# Reading a minibinder's interface with a chromosome partitioning protein

The target is a chromosome partitioning protein, or possibly one domain of it. The site is a patch of loops and neighbouring helices, faced by helices 2 and 3 of a 75-residue minibinder.

Target sequence: MTKIISFIGQKGGSGKSTIAVHFAMEALLSQEGCQVAIIDMDPQGSVLEWSRMRKDANPVVVSATAKTLEQTLKQAQEEGFDYVVVDTPGRQDTTLIELVSAMSDLILLPLRPSLFDVRAVAGTITLLNAKACKMRFLLSQTPARGNQVADAEAYCARAHSEVAITRSKIGYRTAFQKAMIDGQGVQEVGRDGKKGQLEIAGLFEEILDLLGN

Starting binder: SEEDDKKFVKLYNDMEDDLEESIEETDDEEKREVFKSLLSYIQDFYLNFEAGDQEGEDLIPFFKDIKEDVEEVKQ

In silico complex, binder last:
């Protein structure tokens, strides 16, 4: 049965597309025989461009718009994909939010640990709450130390108490950026990618547990 | 490079000064809290830079994105 995980963000800079790609790569590489697709809804096509740089045809990357997303998801289910990762555009309207809410098994909301990001997501959370969908905040672009992550968790809990936060965090790491340039994941780049790989693997394990796998 | 590290330090110092000024001058408490949060965020990364965990070249584009966020809050 196809698992649909959608990544929604309101502002650039959270690493949404990078995390979406790496989540898909973790599914592909850690689960033998796993069929994985990414749906790139960004008009700039950054995930599609990443796919073109790859030497491997997997994961499958296709583009979609709000108009074509439902058909694209149904086709992936019919073709027997195990995971479909949806990278939503940087600006979402109500129609797209409703569709993603109805079709996704989980929505991940990457946020930098700042009050700017926490407040910017409020409108999106209001729309998602009306649909009773399963969702989680994911703190991303985190610094290696300091109090910022803990402060951001407190902000999220106060402002959006209805949305749980993942235990996993995704740090700010140049290995993610370099892998994206080369059509790779941090799982494929050796020692320099190891810290990022461990973070992504922990995230993937946490999400599998959440989905009952 | 050493040249990129110098550029980053200048960018950081300019942003720190701007945020500190914005915190002092704004009469909007909601904006003040956002400025404080952004200041704390860049300060944590500056400590990581000083510790050698990241290079200035890698932080410059990231900080420029944050700078745009600061300007948006001022509106």
């Amino acid at each position: 049965m196809t698992k649909i995980i959608s990544f929604i963000g309101q502002k650039g800079g959270s690493g949404k597309s990078t995390i979406a790609v790496h989540f898909a790569m973790e599914a592909l590489l850690s689960q033998e025989g796993c069929q994985v697709a990414i749906i790139d809804m960004d008009p700039q096509g950054s995930v599609l461009e990443w796919s073109r740089m790859r030497k491997d045809a997997n994961p499958v990357v296709v583009s979609a718009t709000a108009k074509t997303l439902e058909q694209t998801l149904k086709q992936a289910q019919e073709e027997g994909f195990d995971y479909v990762v949806v990278d939503t555009p940087g600006r979402q309207d109500t129609t797209l939010i409703e569709l993603v809410s109805a079709m996704s098994d989980l929505i991940l909301l990457p946020l930098r640990p700042s009050l700017f990001d926490v407040r910017a997501v409020a409108g999106t959370i209001t729309l998602l709450n009306a649909k009773a969908c399963k969702m989680r905040f994911l703190l991303s672009q985190t610094p290696a130390r300091g109090n910022q992550v803990a402060d951001a968790e407190a902000y999220c809990a106060r402002a959006h108490s209805e949305v749980a936060i993942t235990r996993s965090k995704i740090g700010y790491r140049t290995a993610f950026q370099k892998a994206m340039i080369d059509g790779q994941g941090v799982q494929e780049v050796g020692r320099d990618g190891k810290k990022g790989q461990l973070e992504i693997a922990g995230l993937f394990e946490e999400i599998l547990d959440l989905l009952g796998n | 490079s050493e040249e990129d590290d110098k550029k980053f330090v200048k960018l950081y110092n300019d942003m720190e000064d701007d945020l500190e000024e914005s915190i002092e001058e704004t009469d909007d408490e909601e904006k003040r809290e956002v400025f404080k949060s952004l200041l704390s965020y860049i300060q944590d990364f500056y400590l990581n830079f000083e510790a050698g965990d990241q290079e200035g070249e890698d932080l410059i584009p990231f900080f420029k994105d944050i700078k745009e966020d600061v300007e948006e809050v001022k509106q």

Every structure and outcome here comes from prediction, and none from experiment. Each variant is made from, and compared with, the best design so far, called the parent sequence.

## Along the binder's helix 2

The binder's Val34 packs against the target's Phe116 and Arg119. Where does V34P land relative to the parent sequence?

Result: Far below it, in the prediction. Pro34 keeps Arg119 but loses Phe116. Proline lacks a backbone NH, so it probably also distorts the helix.

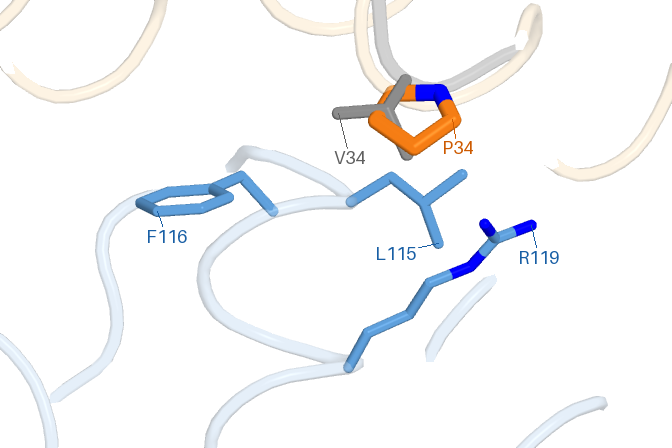
V34P beside Leu115, Phe116 and Arg119, with the old side chain gray, the new one orange and target residues blue. Each close-up shows one of several predicted models, with close polar atoms joined by dashes; a bond that most other predictions lack is treated as absent in the text.

E33W+N48F replaces Glu33, which grazes the target's Leu115 and Arg119, and Asn48, which rests on its Ala144. Does this variant bind better?

Result: No, predicted binding is much worse. Trp33 only brushes Leu115, while Phe48 spreads over Pro143, Ala144 and Arg145. The binder's Asp44 loses its hydrogen bonds to the backbone of that stretch of the target. The new ring at 48 may displace the loop, though neither mutation is tested alone.

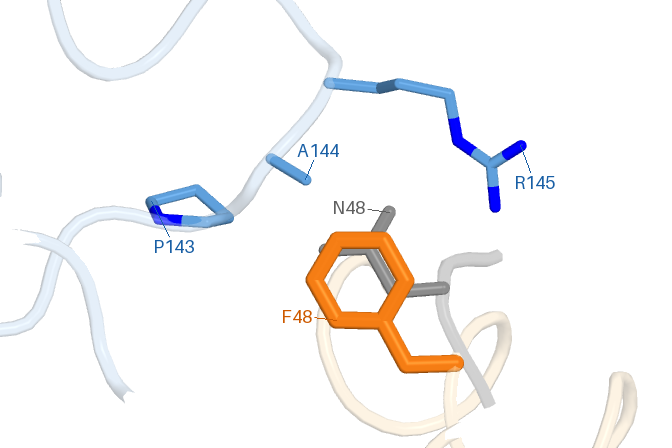
N48F beside the target's Pro143, Ala144 and Arg145.

Asp44 packs against the target's Pro143 and Gly146 and hydrogen-bonds to the backbone of Asn147 and Gln148. Its neighbour Phe45 lies against Pro143 and Tyr172. Does D44Y+F45V disrupt association?

Result: Yes, the predicted disruption is severe. The binder cannot be placed reliably, so there are no new contacts to read. Losing a compact hydrogen-bond acceptor and an aromatic packing surface together plausibly removes too much support.

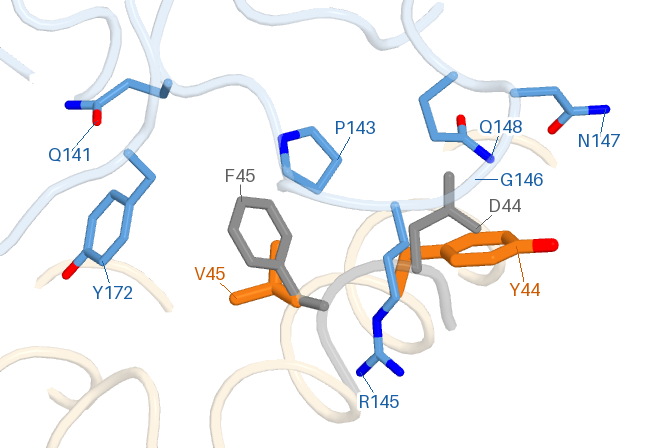
D44Y+F45V with the target's Pro143, Gly146, Asn147, Gln148 and Tyr172.

The binder's Ser37 touches the target's Leu115 and hydrogen-bonds to its backbone, while its own backbone bonds to Gln148. Does S37N bind more tightly?

Result: No, it is expected to bind about as tightly. Asn37 keeps these interactions, reaches Ser114 and adds a side-chain bond to Gln148. Either small polar residue seems adequate, and the extra contacts bring no evident gain.

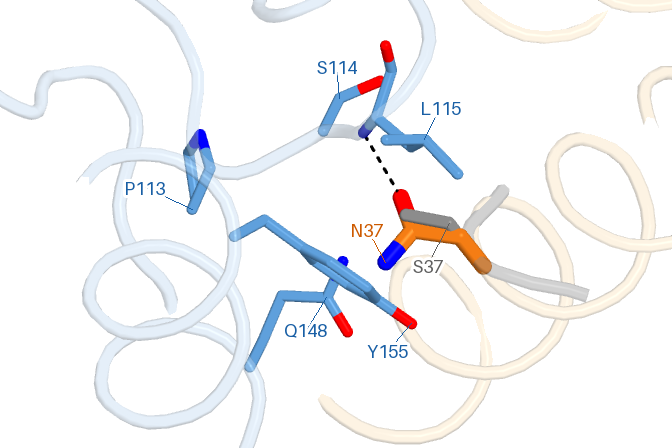
S37N near the target's Ser114, Leu115 and Gln148.

Tyr41 sits among the target's Arg112, Pro113, Pro143 and Gln148, hydrogen-bonding to the Gln141 backbone and, through its own backbone, to Gln148. Asp53, in a binder loop, skims Ala144. Would a colleague be right to expect poorer binding from Y41W+D53G?

Result: Yes, modelled binding is far poorer. Trp41 retains the packing and adds Ser114 but loses the hydrogen bonds, and Gly53 makes no lasting contact. The missing tyrosine hydroxyl is a likely cause, although the glycine may contribute.

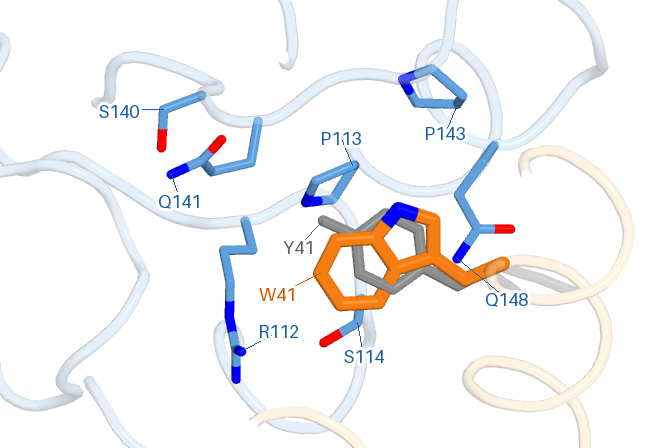
Y41W among the target's Arg112, Pro113, Ser114, Gln141, Pro143 and Gln148.

Y41R+V73I changes the same tyrosine, along with Val73 in helix 3, which packs on the target's Phe116. How does this variant compare with the parent sequence?

Result: It is predicted to fall well below. Ile73 still meets Phe116. Arg41 preserves the hydrogen bonds but loses packing against Arg112 and Pro143, and the binder's Ser37 and Ser40 lose bonds to Gln148. Position 41 may need a ring as well as a polar tip, and a positive charge near Arg112 could be unwelcome.

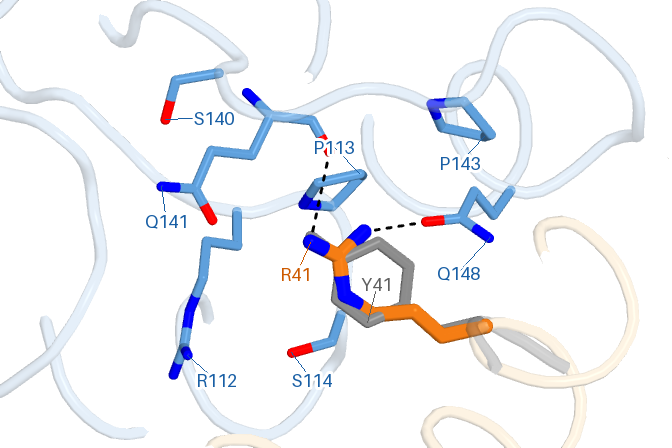
Y41R with the target's Arg112, Pro113, Gln141, Pro143 and Gln148.

## Around the target's Leu115 and Phe116

Leu38 in helix 2 and Asp69 in helix 3 both touch the target's Phe116. Asp69 also forms a salt bridge with Arg112, while lying near the like-charged Asp117. Is binding better with L38I+D69A?

Result: No, it is computed to be much worse. Ile38 hardly reaches Phe116, and Ala69 keeps that contact but has no salt bridge. Either loss could be responsible, and removing the repulsion from Asp117 evidently does not compensate.

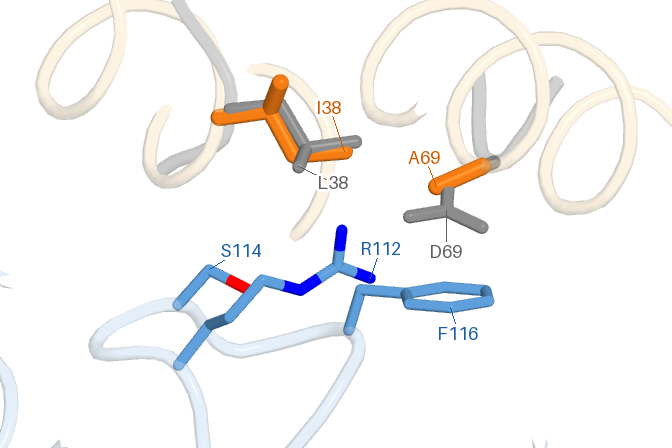
L38I+D69A beside the target's Arg112, Ser114 and Phe116.

L38M alone replaces the leucine that lies against the target's Phe116. Does it disturb association?

Result: No, predicted association is essentially unaffected. Met38 still packs on Phe116. Its flexible chain can probably fill leucine's space in a way that isoleucine, branched close to the backbone, may not.

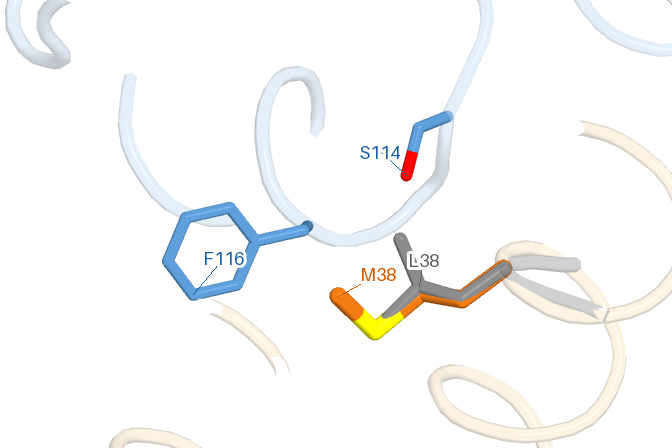
L38M next to the target's Ser114 and Phe116.

The binder's Glu33 is at the rim, just within reach of the target's Leu115 and Arg119. Does E33L tighten binding?

Result: No, the model has it about as tight as before. Leu33 only grazes Leu115, and the binder's Glu30 gains a salt bridge with Arg119. Position 33 seems too peripheral for a hydrophobic side chain to bury much surface.

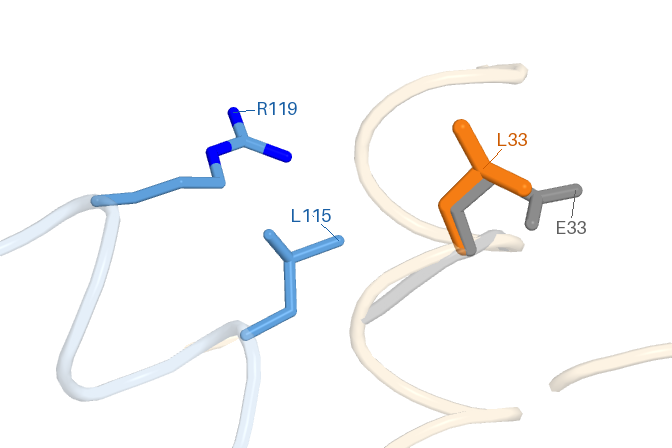
E33L near the target's Leu115 and Arg119.

## The target's Tyr172, its Arg145 loop and the rim

Phe62, in the binder's helix 3, packs against the target's Gln141 and Tyr172. Is it fair to suspect that F62L binds more poorly?

Result: No, it is predicted to bind more strongly, and it becomes the parent sequence. Leu62 keeps Tyr172 and gives up Gln141, while the binder's Phe45 gains Thr142. A smaller side chain may let the surfaces settle together. However, the Thr142 contact also appears with S37N and L38M without benefit, so it is not a sufficient explanation.

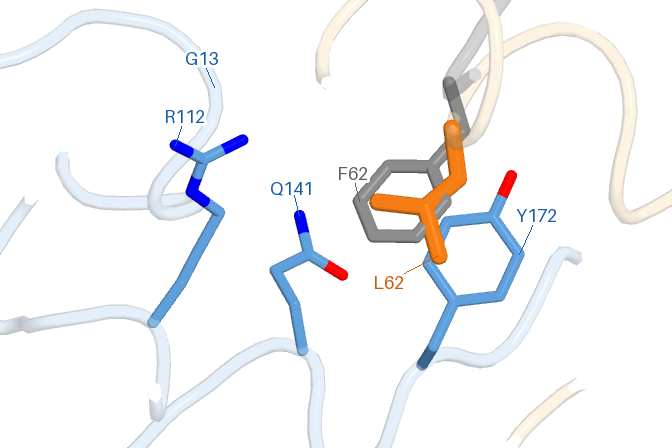
F62L with the target's Arg112, Gln141 and Tyr172.

With Leu62 in place, Glu33 still only skims the target's Leu115 and Arg119. Where does E33L land against this parent sequence?

Result: On par with it, by prediction. Leu33 skims the same residues, and the binder's Asn48 loses a bond to the Ala144 backbone that it makes in this parent sequence. Position 33 again appears to contribute little.

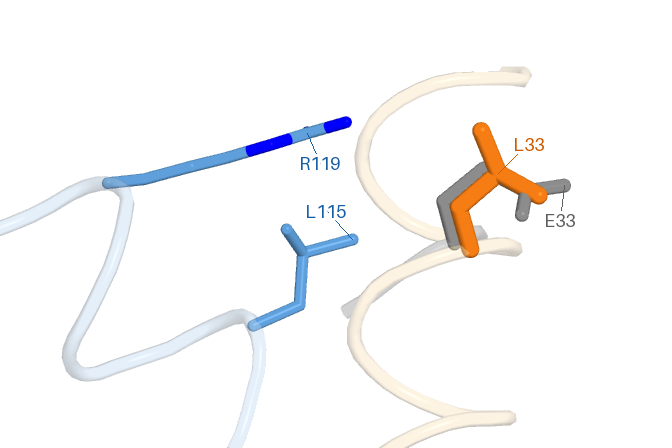
E33L in the Leu62 background, near the target's Leu115 and Arg119.

In helix 2, Ser40 hydrogen-bonds to the target's Gln148, while Asn48 packs on Pro143 and Ala144 and bonds to the Ala144 backbone. Does S40G+N48D bind better?

Result: Yes, predicted binding improves, and both mutations join F62L in the parent sequence. Gly40 scarcely touches Gln148, but the binder's Ser37 gains a bond to it. Asp48 adds a bond to the Arg145 backbone, and Asp44 and Leu47 now pack against Arg145. A small carboxylate plausibly suits this positively charged loop and its backbone NH groups, though the two mutations' shares cannot be separated.

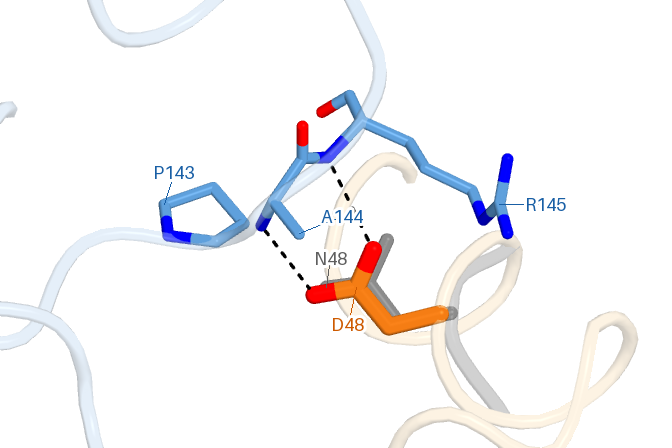
N48D beside the target's Pro143, Ala144 and Arg145.

Gln54, in the binder's loop, hydrogen-bonds to the backbone of the target's Tyr172. Does Q54G disrupt association?

Result: No, modelled association holds about level. Gly54 has no persistent contact, but the binder's Asp48 gains a salt bridge with Arg145, and Asp53 packs against that arginine. These gains may offset the loss, or the glutamine's bond may be worth little.

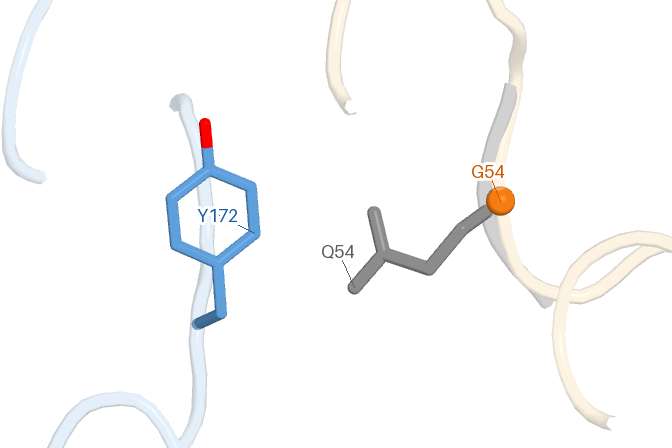
Q54G next to the target's Tyr172.

The binder's Leu47 rests against the target's Arg145. Does L47H bind more tightly?

Result: No, the expected strength is much the same. His47 makes only glancing contact with Arg145, and Ser37 loses its side-chain bond to Gln148. Neither interaction appears essential.

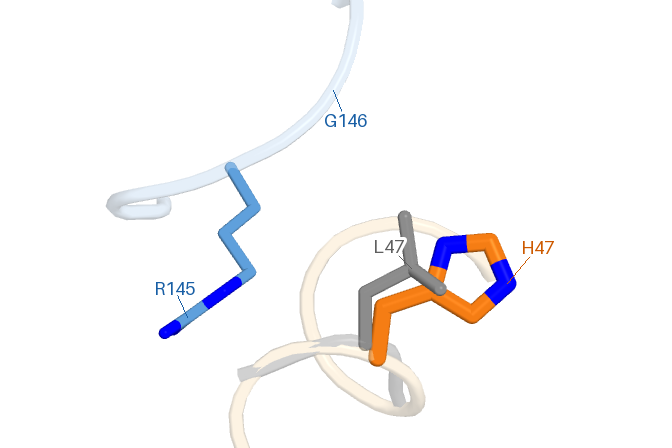
L47H near the target's Arg145 and Gly146.

Leu62 packs on the target's Tyr172. Should a colleague expect L62H to weaken binding?

Result: No, predicted binding is comparable, and Leu62 stays. His62 also packs on Tyr172. Both residues are smaller than phenylalanine and neither packs on Gln141, which suggests that size matters more here than hydrophobicity.

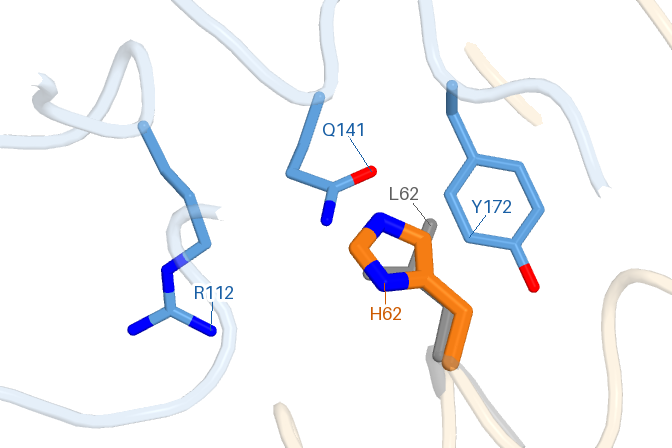
L62H with the target's Arg112, Gln141 and Tyr172.

E30Y+Y41D replaces Glu30, whose backbone bonds to the target's Arg119, and Tyr41, with its ring among Arg112, Pro113, Pro143 and Gln148 and its bond to Gln141. Where does this variant land?

Result: Far below the parent sequence, according to the model. Tyr30 makes no stable contact, and Asp41 retains only packing against Gln148. Aspartate is probably too short to fill the space or reach Gln141, though the change at 30 may add to the loss.

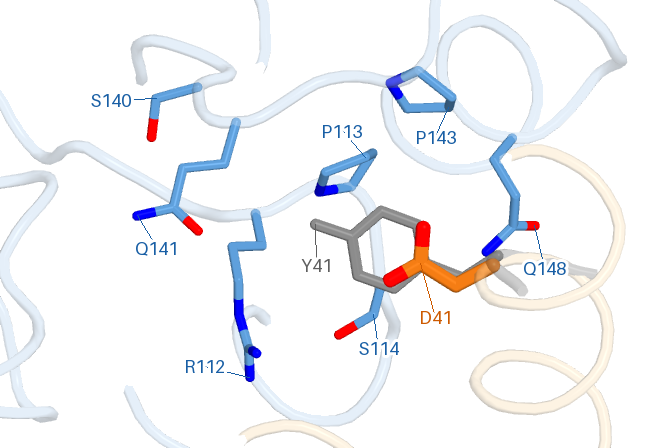
Y41D among the target's Arg112, Pro113, Gln141, Pro143 and Gln148.

## The whole interface

The best design is S40G+N48D+F62L. It is predicted to bind far better than the starting binder, and its interface is modelled with confidence.

Final binder: SEEDDKKFVKLYNDMEDDLEESIEETDDEEKREVFKSLLGYIQDFYLDFEAGDQEGEDLIPLFKDIKEDVEEVKQ

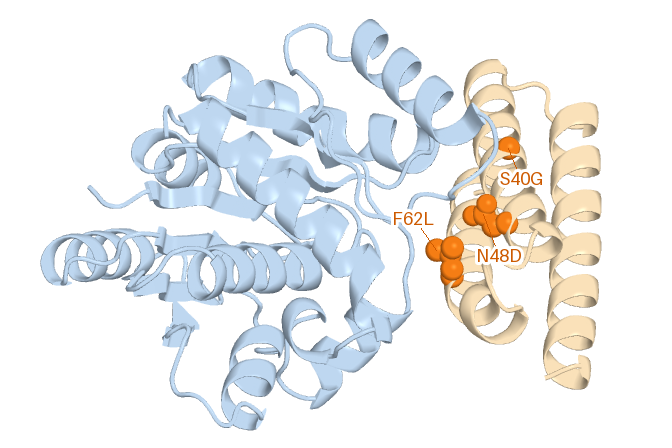
The final complex, with the target pale blue, the binder pale orange and side chains that differ from the start as orange spheres.

The predictions favor a binder centred on Tyr41, whose ring packs between the target's prolines while its hydroxyl reaches the Gln141 backbone. Every variant replacing it fares much worse, although each carries a second mutation. Along the target's loop from Pro143 to Asn147, they favor short acidic side chains at binder positions 44 and 48, with Phe45 bridging Pro143 and Tyr172 and a small polar residue at 37. Asp48 is supported only in combination with Gly40.

The target's Phe116 is best met by hydrophobic packing from the binder's Val34, Val73 and leucine or methionine at 38, with Asp69 nearby to pair with Arg112. Against Tyr172, leucine or histidine at 62 is preferred to phenylalanine. Positions 33, 47 and 54 each tolerate a change without gain.

The predictions argue against proline at 34 and, less certainly because the mutations come in pairs, against bulky rings at 44 or 48, a smaller side chain at 45 and loss of the salt bridge at 69.